The surface this binder covers is largely helical, with polar and charged side chains set among exposed hydrophobic ones. It belongs to a probable redox protein of the C_GCAxxG_C_C family, from Clostridia. None of the binders here has been made or tested, and all structures and binding effects are predictions.

Target sequence: MKGCTRHPGCPVLLKGQGTDMKYDHAEKAQKYFLDGYNCAQAVFCAFEDLTGLDVTTSARLASSFGGGMGRLREVCGTVSGALLVLGIVCGYDDPKAGQAKTDHYHLVQEFVRRFREINGTILCRELLEGVKTQPGNDPEARTPEYYARRPCLRHVGEAARIVDELLSGPSVFPKR

Starting binder, 79 residues: NEELEKRIIELMKEIISLAWRYRDMEMLNKIYDEFAKYGDKLSLEEMIEMLERLRAEARRRAREAIRRMRRSGVKPPNQ

Predicted starting complex, target first:
């Protein structure tokens, strides 16, 4: 889908019957994370039904964004994964897009605003503040202690839920 | 070890599945908060005990949600 927030091809618009519980990807994202996928992969892979990309392709595309861009602790992988979903589902692909680009950036900005409202930041290093992690840039083992120490299971669910809310927007405008 | 670790992951999946099925955000926050508070201080066996208590609570909360739905005429989700 291209330039999509309100056109007929957007999955949200196809449900004009007044039903507003369309998408629920947070559980699936959290299960991917518990299966060992990184946080970006977990969020992005969970939306296969909307992106049309299989899990192998989705995991490869999202790989670089785990650990806040390869453990550099920049943008949180759950945020990056969510933006990949918004891009493939609602993004623009014309380099000369004007209003479509503006509309898409507003969607991205609203995602970030909601994530920041819950968590205060989008930066991995700030989200992990006070969490003991293995030093250096190498990946850590995915043990139960890994999952227990980190807020990332929460962030995976929150990011997926925010995407689901944004994609459900038309149900807010049409009166049920 | 590996069997205990596998059990822990399975328990976490069961709890999150119940919480999402019944839209129980409070239960989700409970599991997140218990991990933040205690997760790096517990043995694998103690973590299982914690998760079994959380699963029991998630199941209790799911049963109450089903009762509320039936009292209001709403069909519960598949269990």
């Amino acid at each position: 889908m291209k330039g999509c927030t309100r056109h007929p091809g957007c999955p949200v618009l196809l449900k004009g019957q007044g039903t507003d519980m369309k998408y629920d990807h947070a559980e699936k994202a959290q299960k991917y994370f518990l299966d060992g996928y990184n946080c970006a992969q977990a969020v992005f892979c969970a939306f296969e039904d909307l992106t049309g990309l299989d899990v192998t392709t989705s995991a490869r595309l999202a790989s670089s964004f785990g650990g806040g861009m390869g453990r550099l602790r920049e943008v949180c992988g759950t945020v990056s994964g969510a933006l990949l979903v918004l891009g493939i589902v609602c993004g623009y692909d014309d380099p000369k897009a004007g209003q479509a680009k503006t509309d898409h950036y507003h969607l991205v900005q609203e995602f970030v605003r909601r994530f920041r409202e819950i968590n205060g930041t989008i930066l991995c290093r700030e989200l992990l503040e006070g969490v003991k992690t293995q030093p250096g840039n190498d990946p850590e083992a995915r043990t139960p202690e890994y999952y227990a120490r980190r807020p990332c299971l929460r962030h995976v669910g929150e990011a997926a839920r925010i995407v689901d809310e944004l994609l459900s927007g038309p149900s807010v405008f049409p009166k049920r | 070890n590996e069997e205990l670790e596998k059990r822990i992951i399975e328990l976490m999946k069961e709890i999150i599945s119940l919480a999402w099925r019944y839209r129980d955000m409070e239960m989700l926050n409970k599991i997140y908060d218990e991990f933040a508070k205690y997760g790096d201080k517990l043995s694998l066996e103690e973590m299982i005990e914690m998760l079994e208590r959380l699963r029991a609570e998630a199941r209790r909360r799911a049963r109450e949600a089903i009762r509320r739905m039936r009292r209001s005429g709403v069909k519960p989700p598949n269990q």

The binder's helix 1 lies along the target stretch from A26 to D35 and also reaches target P144 and Y147. Helix 2 meets target Q30, A148, L153 and R154, while helix 3 touches P144. Each step changes the template, meaning the best design so far, and is judged against it.

## Step 1: I9D

The binder is changed by I9D. What follows for predicted binding is impairment. In helix 1, I9 rests against target L34 and Y147. Aspartate instead forms a salt bridge with target R142, the binder shifts, and its E5, I8 and F35 lose their packing. The new charge pair apparently cannot repay the lost hydrophobic contact. The template stays.

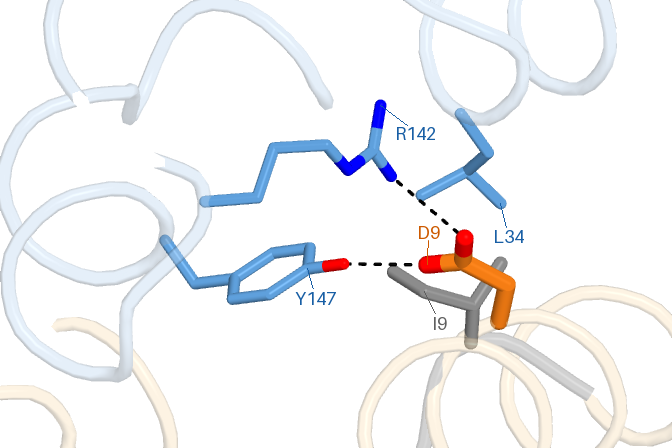
I9D beside target L34, R142 and Y147, with the old side chain in gray, the new one in orange and target residues in blue. The close-ups each come from a single predicted structure, whose polar contacts are dashed; only those that persist from model to model count as bonds in the text.

## Step 2: E5N+L28E

E5N+L28E in the binder is expected to lower affinity for the target sharply. In helix 1, asparagine keeps E5's contact with target P144 and removes a negative charge near target E145. In helix 2, L28 only grazes target Q30, whereas glutamate hydrogen-bonds to it. Binder R23 loses its salt bridge to target D24. These contacts hardly explain so large a loss, and neither change can be singled out. Both are dropped.

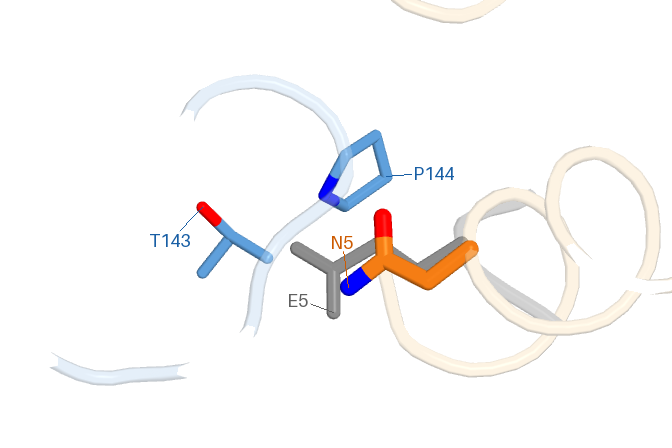
E5N with target T143 and P144.

## Step 3: I8W

One would expect the I8W variant, compared with the template, to bind the target more tightly. From helix 1, isoleucine reaches only target P144, while tryptophan also meets Y147. A broad aromatic ring suits proline and tyrosine neighbors, which may account for the gain here. This variant becomes the template.

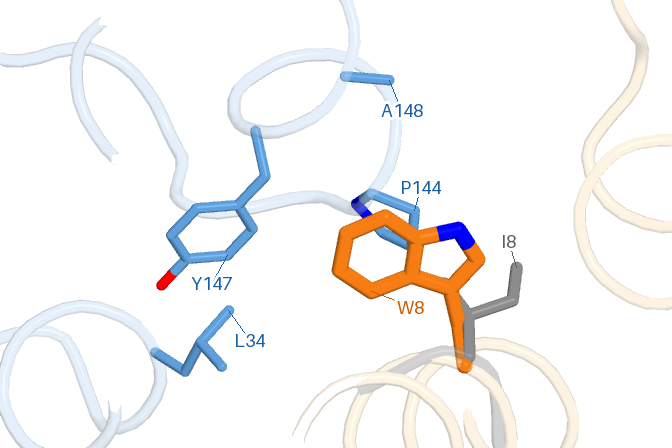
I8W with target L34, P144, Y147 and A148.

## Step 4: D40S

The change is D40S, and the predicted result is no net effect on binding. D40, in helix 2, only brushes target R149, and serine has no lasting target contact. The acid seems to contribute little despite the nearby arginine. The template keeps D40.

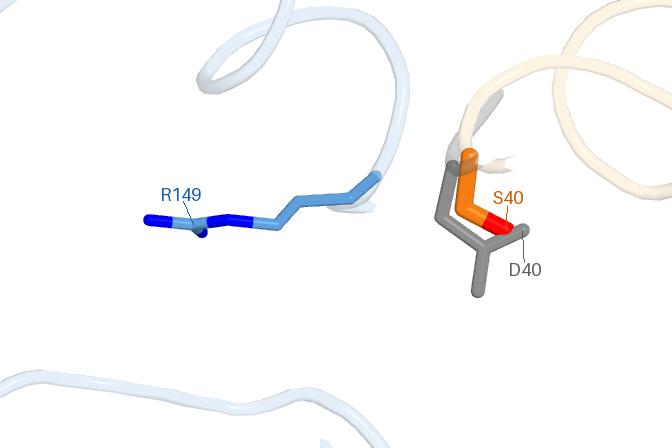
D40S with target R149.

## Step 5: K13W+G39L

K13W+G39L is expected to lower affinity greatly. In the template, K13 of helix 1 lies against target K31 and L34 and forms a salt bridge with D35, while G39 of helix 2 sits just within reach of target A148. The variant cannot be placed reliably on the target, so its contacts are unknown. Lost charge pairing or added bulk could be responsible. Neither change is kept.

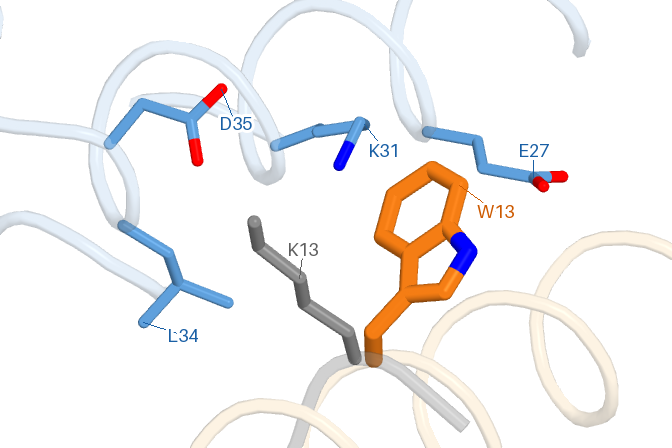
K13W with target E27, K31, L34 and D35.

## Step 6: F35M+D40S

One would expect F35M+D40S to bind more tightly than the template. Both positions are in helix 2. Methionine takes over phenylalanine's packing against target A148, and S40 skims target E145 where D40 skimmed R149. Since D40S alone was neutral, F35M is the likelier source of the gain, perhaps because a flexible chain fits more easily against the small alanine. Both changes join W8 in the template.

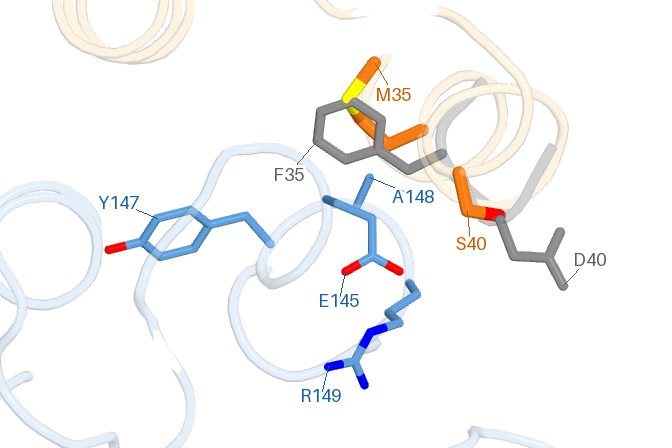
F35M+D40S with target E145, Y147, A148 and R149.

## Step 7: W20F+L44I

The binder is changed by W20F+L44I, and predicted binding is impaired. W20, in helix 1, spreads over target A26, E27, Q30 and R161 and hydrogen-bonds to Q30. Phenylalanine, smaller and without a ring NH, retains only A26 and E27. In helix 3, I44 touches target P144 as leucine did. The contacts point toward W20F, though the pair does not isolate it. The template stays.

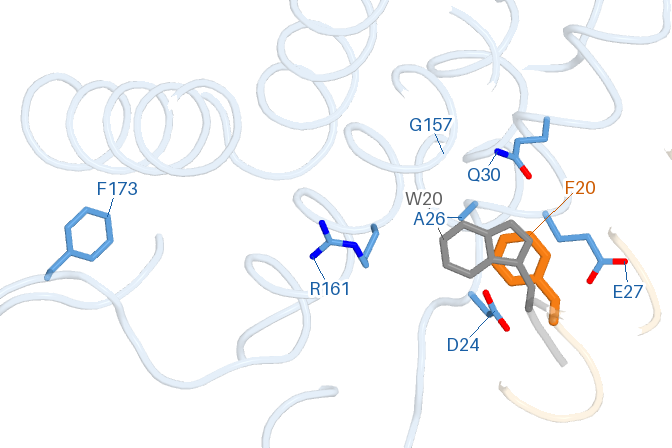
W20F with target D24, A26, E27, Q30, G157, R161 and F173.

## Step 8: N29D

N29D is expected to leave affinity for the target intact. Asparagine and aspartate at this helix 2 position both make only glancing contact with target R154. No salt bridge forms, so the added charge seems to have little to act on. N29 remains.

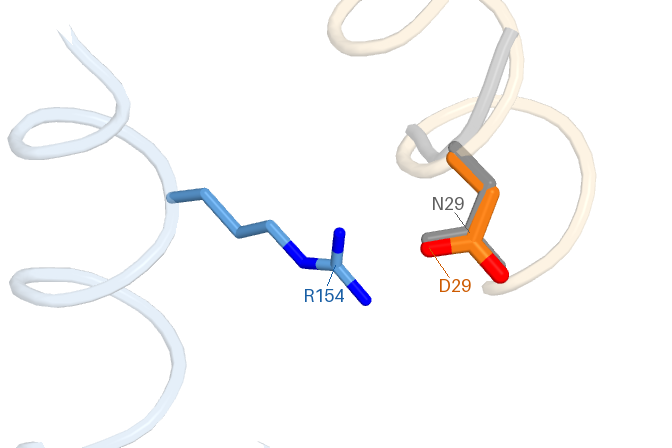
N29D with target R154.

## Step 9: I9V

One would expect the I9V variant to bind about as tightly as the template. Valine, one carbon shorter, loses isoleucine's contact with target Y147 and only just reaches L34. Read alongside step 1, this suggests that the helix 1 position tolerates a smaller hydrophobic side chain better than an acidic one. The template keeps I9.

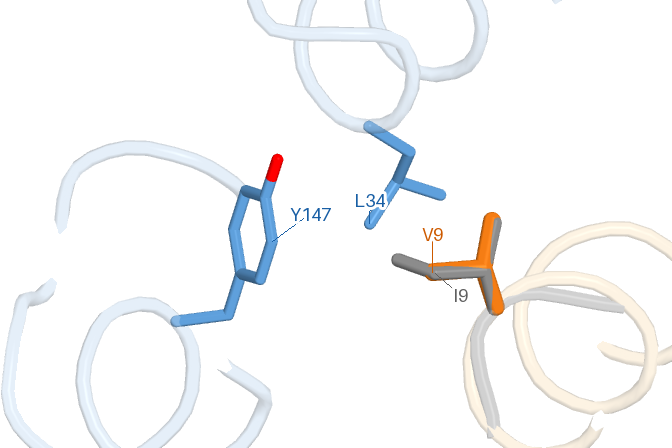
I9V with target L34 and Y147.

## Step 10: E5W+M35Y

The changes are E5W+M35Y, and what follows for predicted binding is severe impairment. In helix 1, W5 adds target R142, T143 and Y147 to the P144 contact of E5. In helix 2, Y35 meets target A148 as methionine did. Binder W8 gains target L34, but I9 loses Y147. The interface broadens without improving, possibly because one or both rings crowd it. Both changes are dropped.

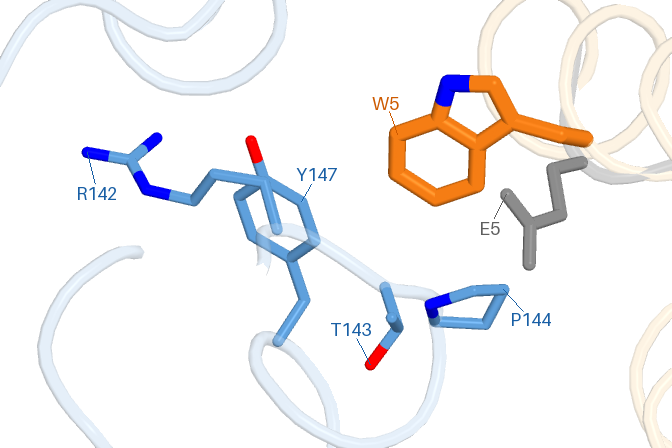
E5W with target R142, T143, P144 and Y147.

## Step 11: I16F

I16F in the binder is expected to lower affinity. I16, in helix 1, leans on target Q30. Phenylalanine keeps that contact and reaches target L153, but neighboring binder S17 loses its hydrogen bond to target K31. The larger ring may disturb how the helix sits. I16 stays.

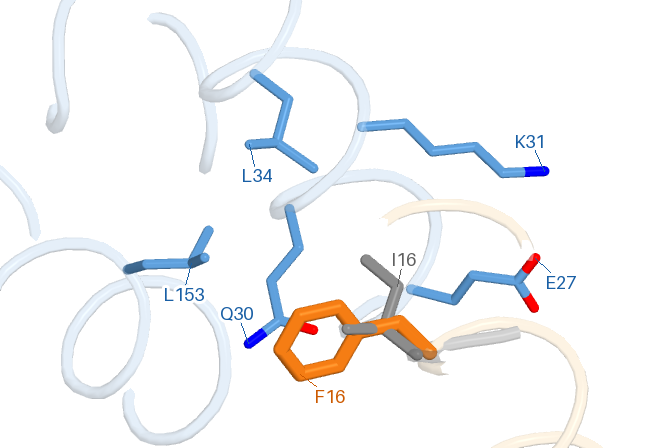
I16F with target E27, Q30, K31, L34 and L153.

## Step 12: W8I+R21K

One would expect W8I+R21K to bind about as tightly as the template. Both positions are in helix 1. Isoleucine keeps target P144 but gives up Y147, and neither R21 nor K21 holds a target contact. Binder N29 gains a hydrogen bond to target R154, while L44 leaves P144. Undoing step 3 thus costs little here: either other changes compensate, or the benefit of W8 depends on context. The template keeps W8 and R21.

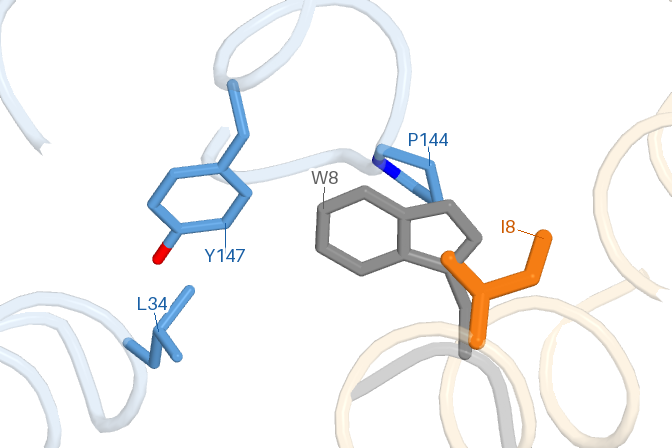
W8I with target L34, P144 and Y147.

## Step 13: K13Q+D33R

The binder is changed by K13Q+D33R. The predicted consequence is weaker binding. In helix 1, glutamine loses K13's packing and its salt bridge to target D35, only brushing L34 and D35. In helix 2, arginine loses D33's salt bridge to target R154 and finds no stable partner. Lost charge complementarity is the likely cause, but each change's share is unknown. The template stays.

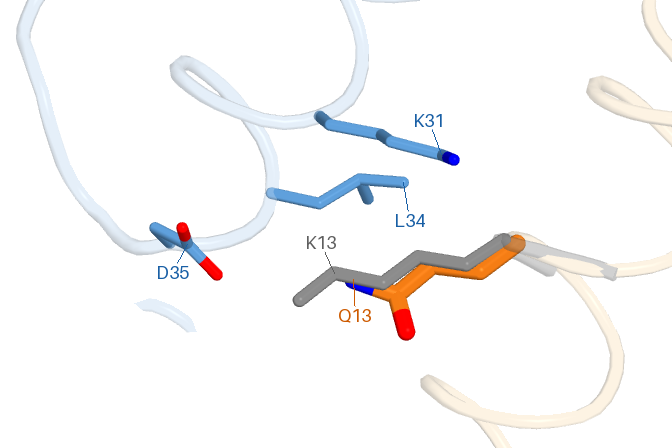
K13Q with target K31, L34 and D35.

## Step 14: W20R

W20R is expected to lower affinity markedly. Arginine keeps tryptophan's contacts with target A26 and E27 and the hydrogen bond to Q30, but no longer packs against Q30 or R161. Binder S17 also loses its hydrogen bond to target K31. With step 7, this suggests that the site needs tryptophan's broad face, and a positive charge near target R161 may add a penalty. W20 is retained.

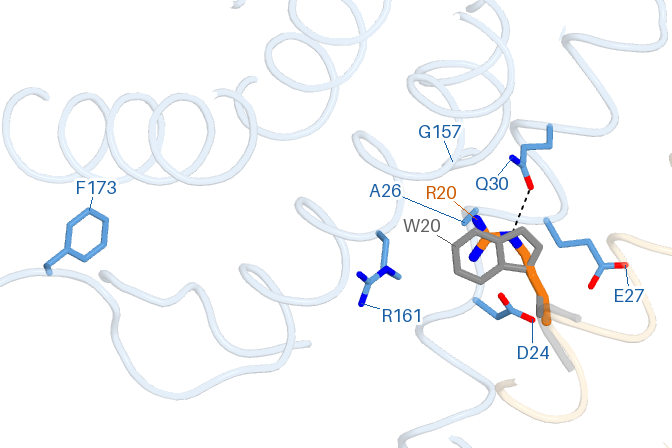
W20R with target D24, A26, E27, Q30, G157, R161 and F173.

## Step 15: M35W

One would expect the M35W variant to bind far more weakly than the template. Tryptophan adds target P144 to methionine's A148 contact, and binder N29 gains a hydrogen bond to target R154. However, binder E5 loses P144, and I9 loses L34 and Y147. The bulky ring on helix 2 seems to displace helix 1, consistent with the poorer showing of phenylalanine and tyrosine variants here. M35 stays.

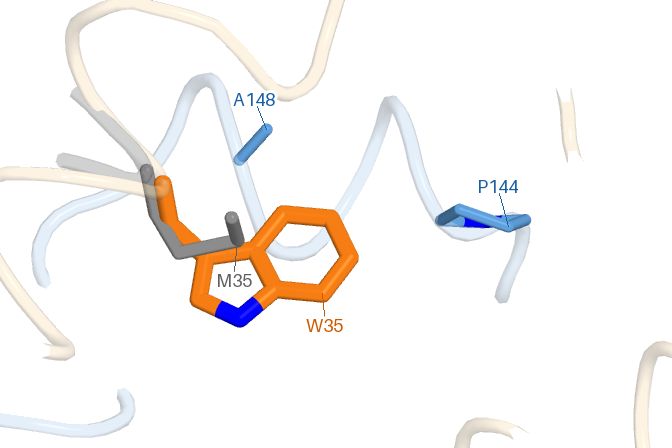
M35W with target P144 and A148.

## What the target wants

The best design carries I8W+F35M+D40S. It is predicted to bind better than the starting binder, with a confidently modelled interface.

Final binder: NEELEKRWIELMKEIISLAWRYRDMEMLNKIYDEMAKYGSKLSLEEMIEMLERLRAEARRRAREAIRRMRRSGVKPPNQ

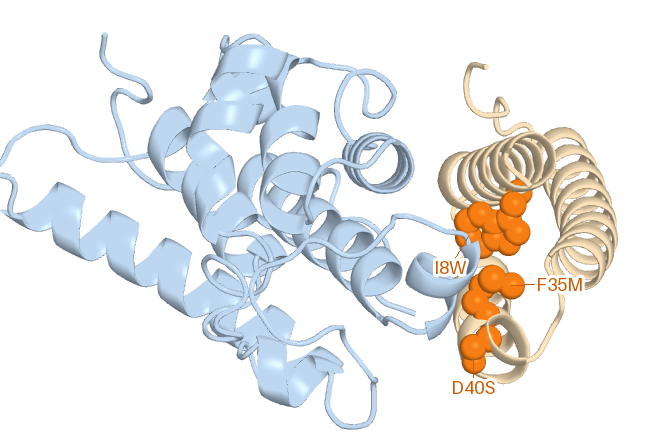
The final complex, with the target in pale blue, the binder in pale orange and side chains that differ from the start as orange spheres.

The predictions favor tryptophan at binder position 20, covering target A26, E27, Q30 and R161, and isoleucine over phenylalanine at 16, against Q30. Around target L34, P144 and Y147, they favor isoleucine or valine at binder position 9 and, less firmly, tryptophan at 8. Opposite target A148, flexible methionine is preferred at binder position 35.

They also favor keeping binder K13 paired with target D35 and binder D33 with target R154, although neither was changed alone. Binder S17 and Y32 supply hydrogen bonds and M47 adds packing, but these were never varied. Binder positions 29 and 40 tolerate the small polar changes tried.

The changes to avoid, by these predictions, are aspartate at binder position 9, arginine at 20 and large rings at 16 or 35. A bigger side chain can touch more of this target and still weaken predicted binding, particularly when its neighbors lose their own contacts.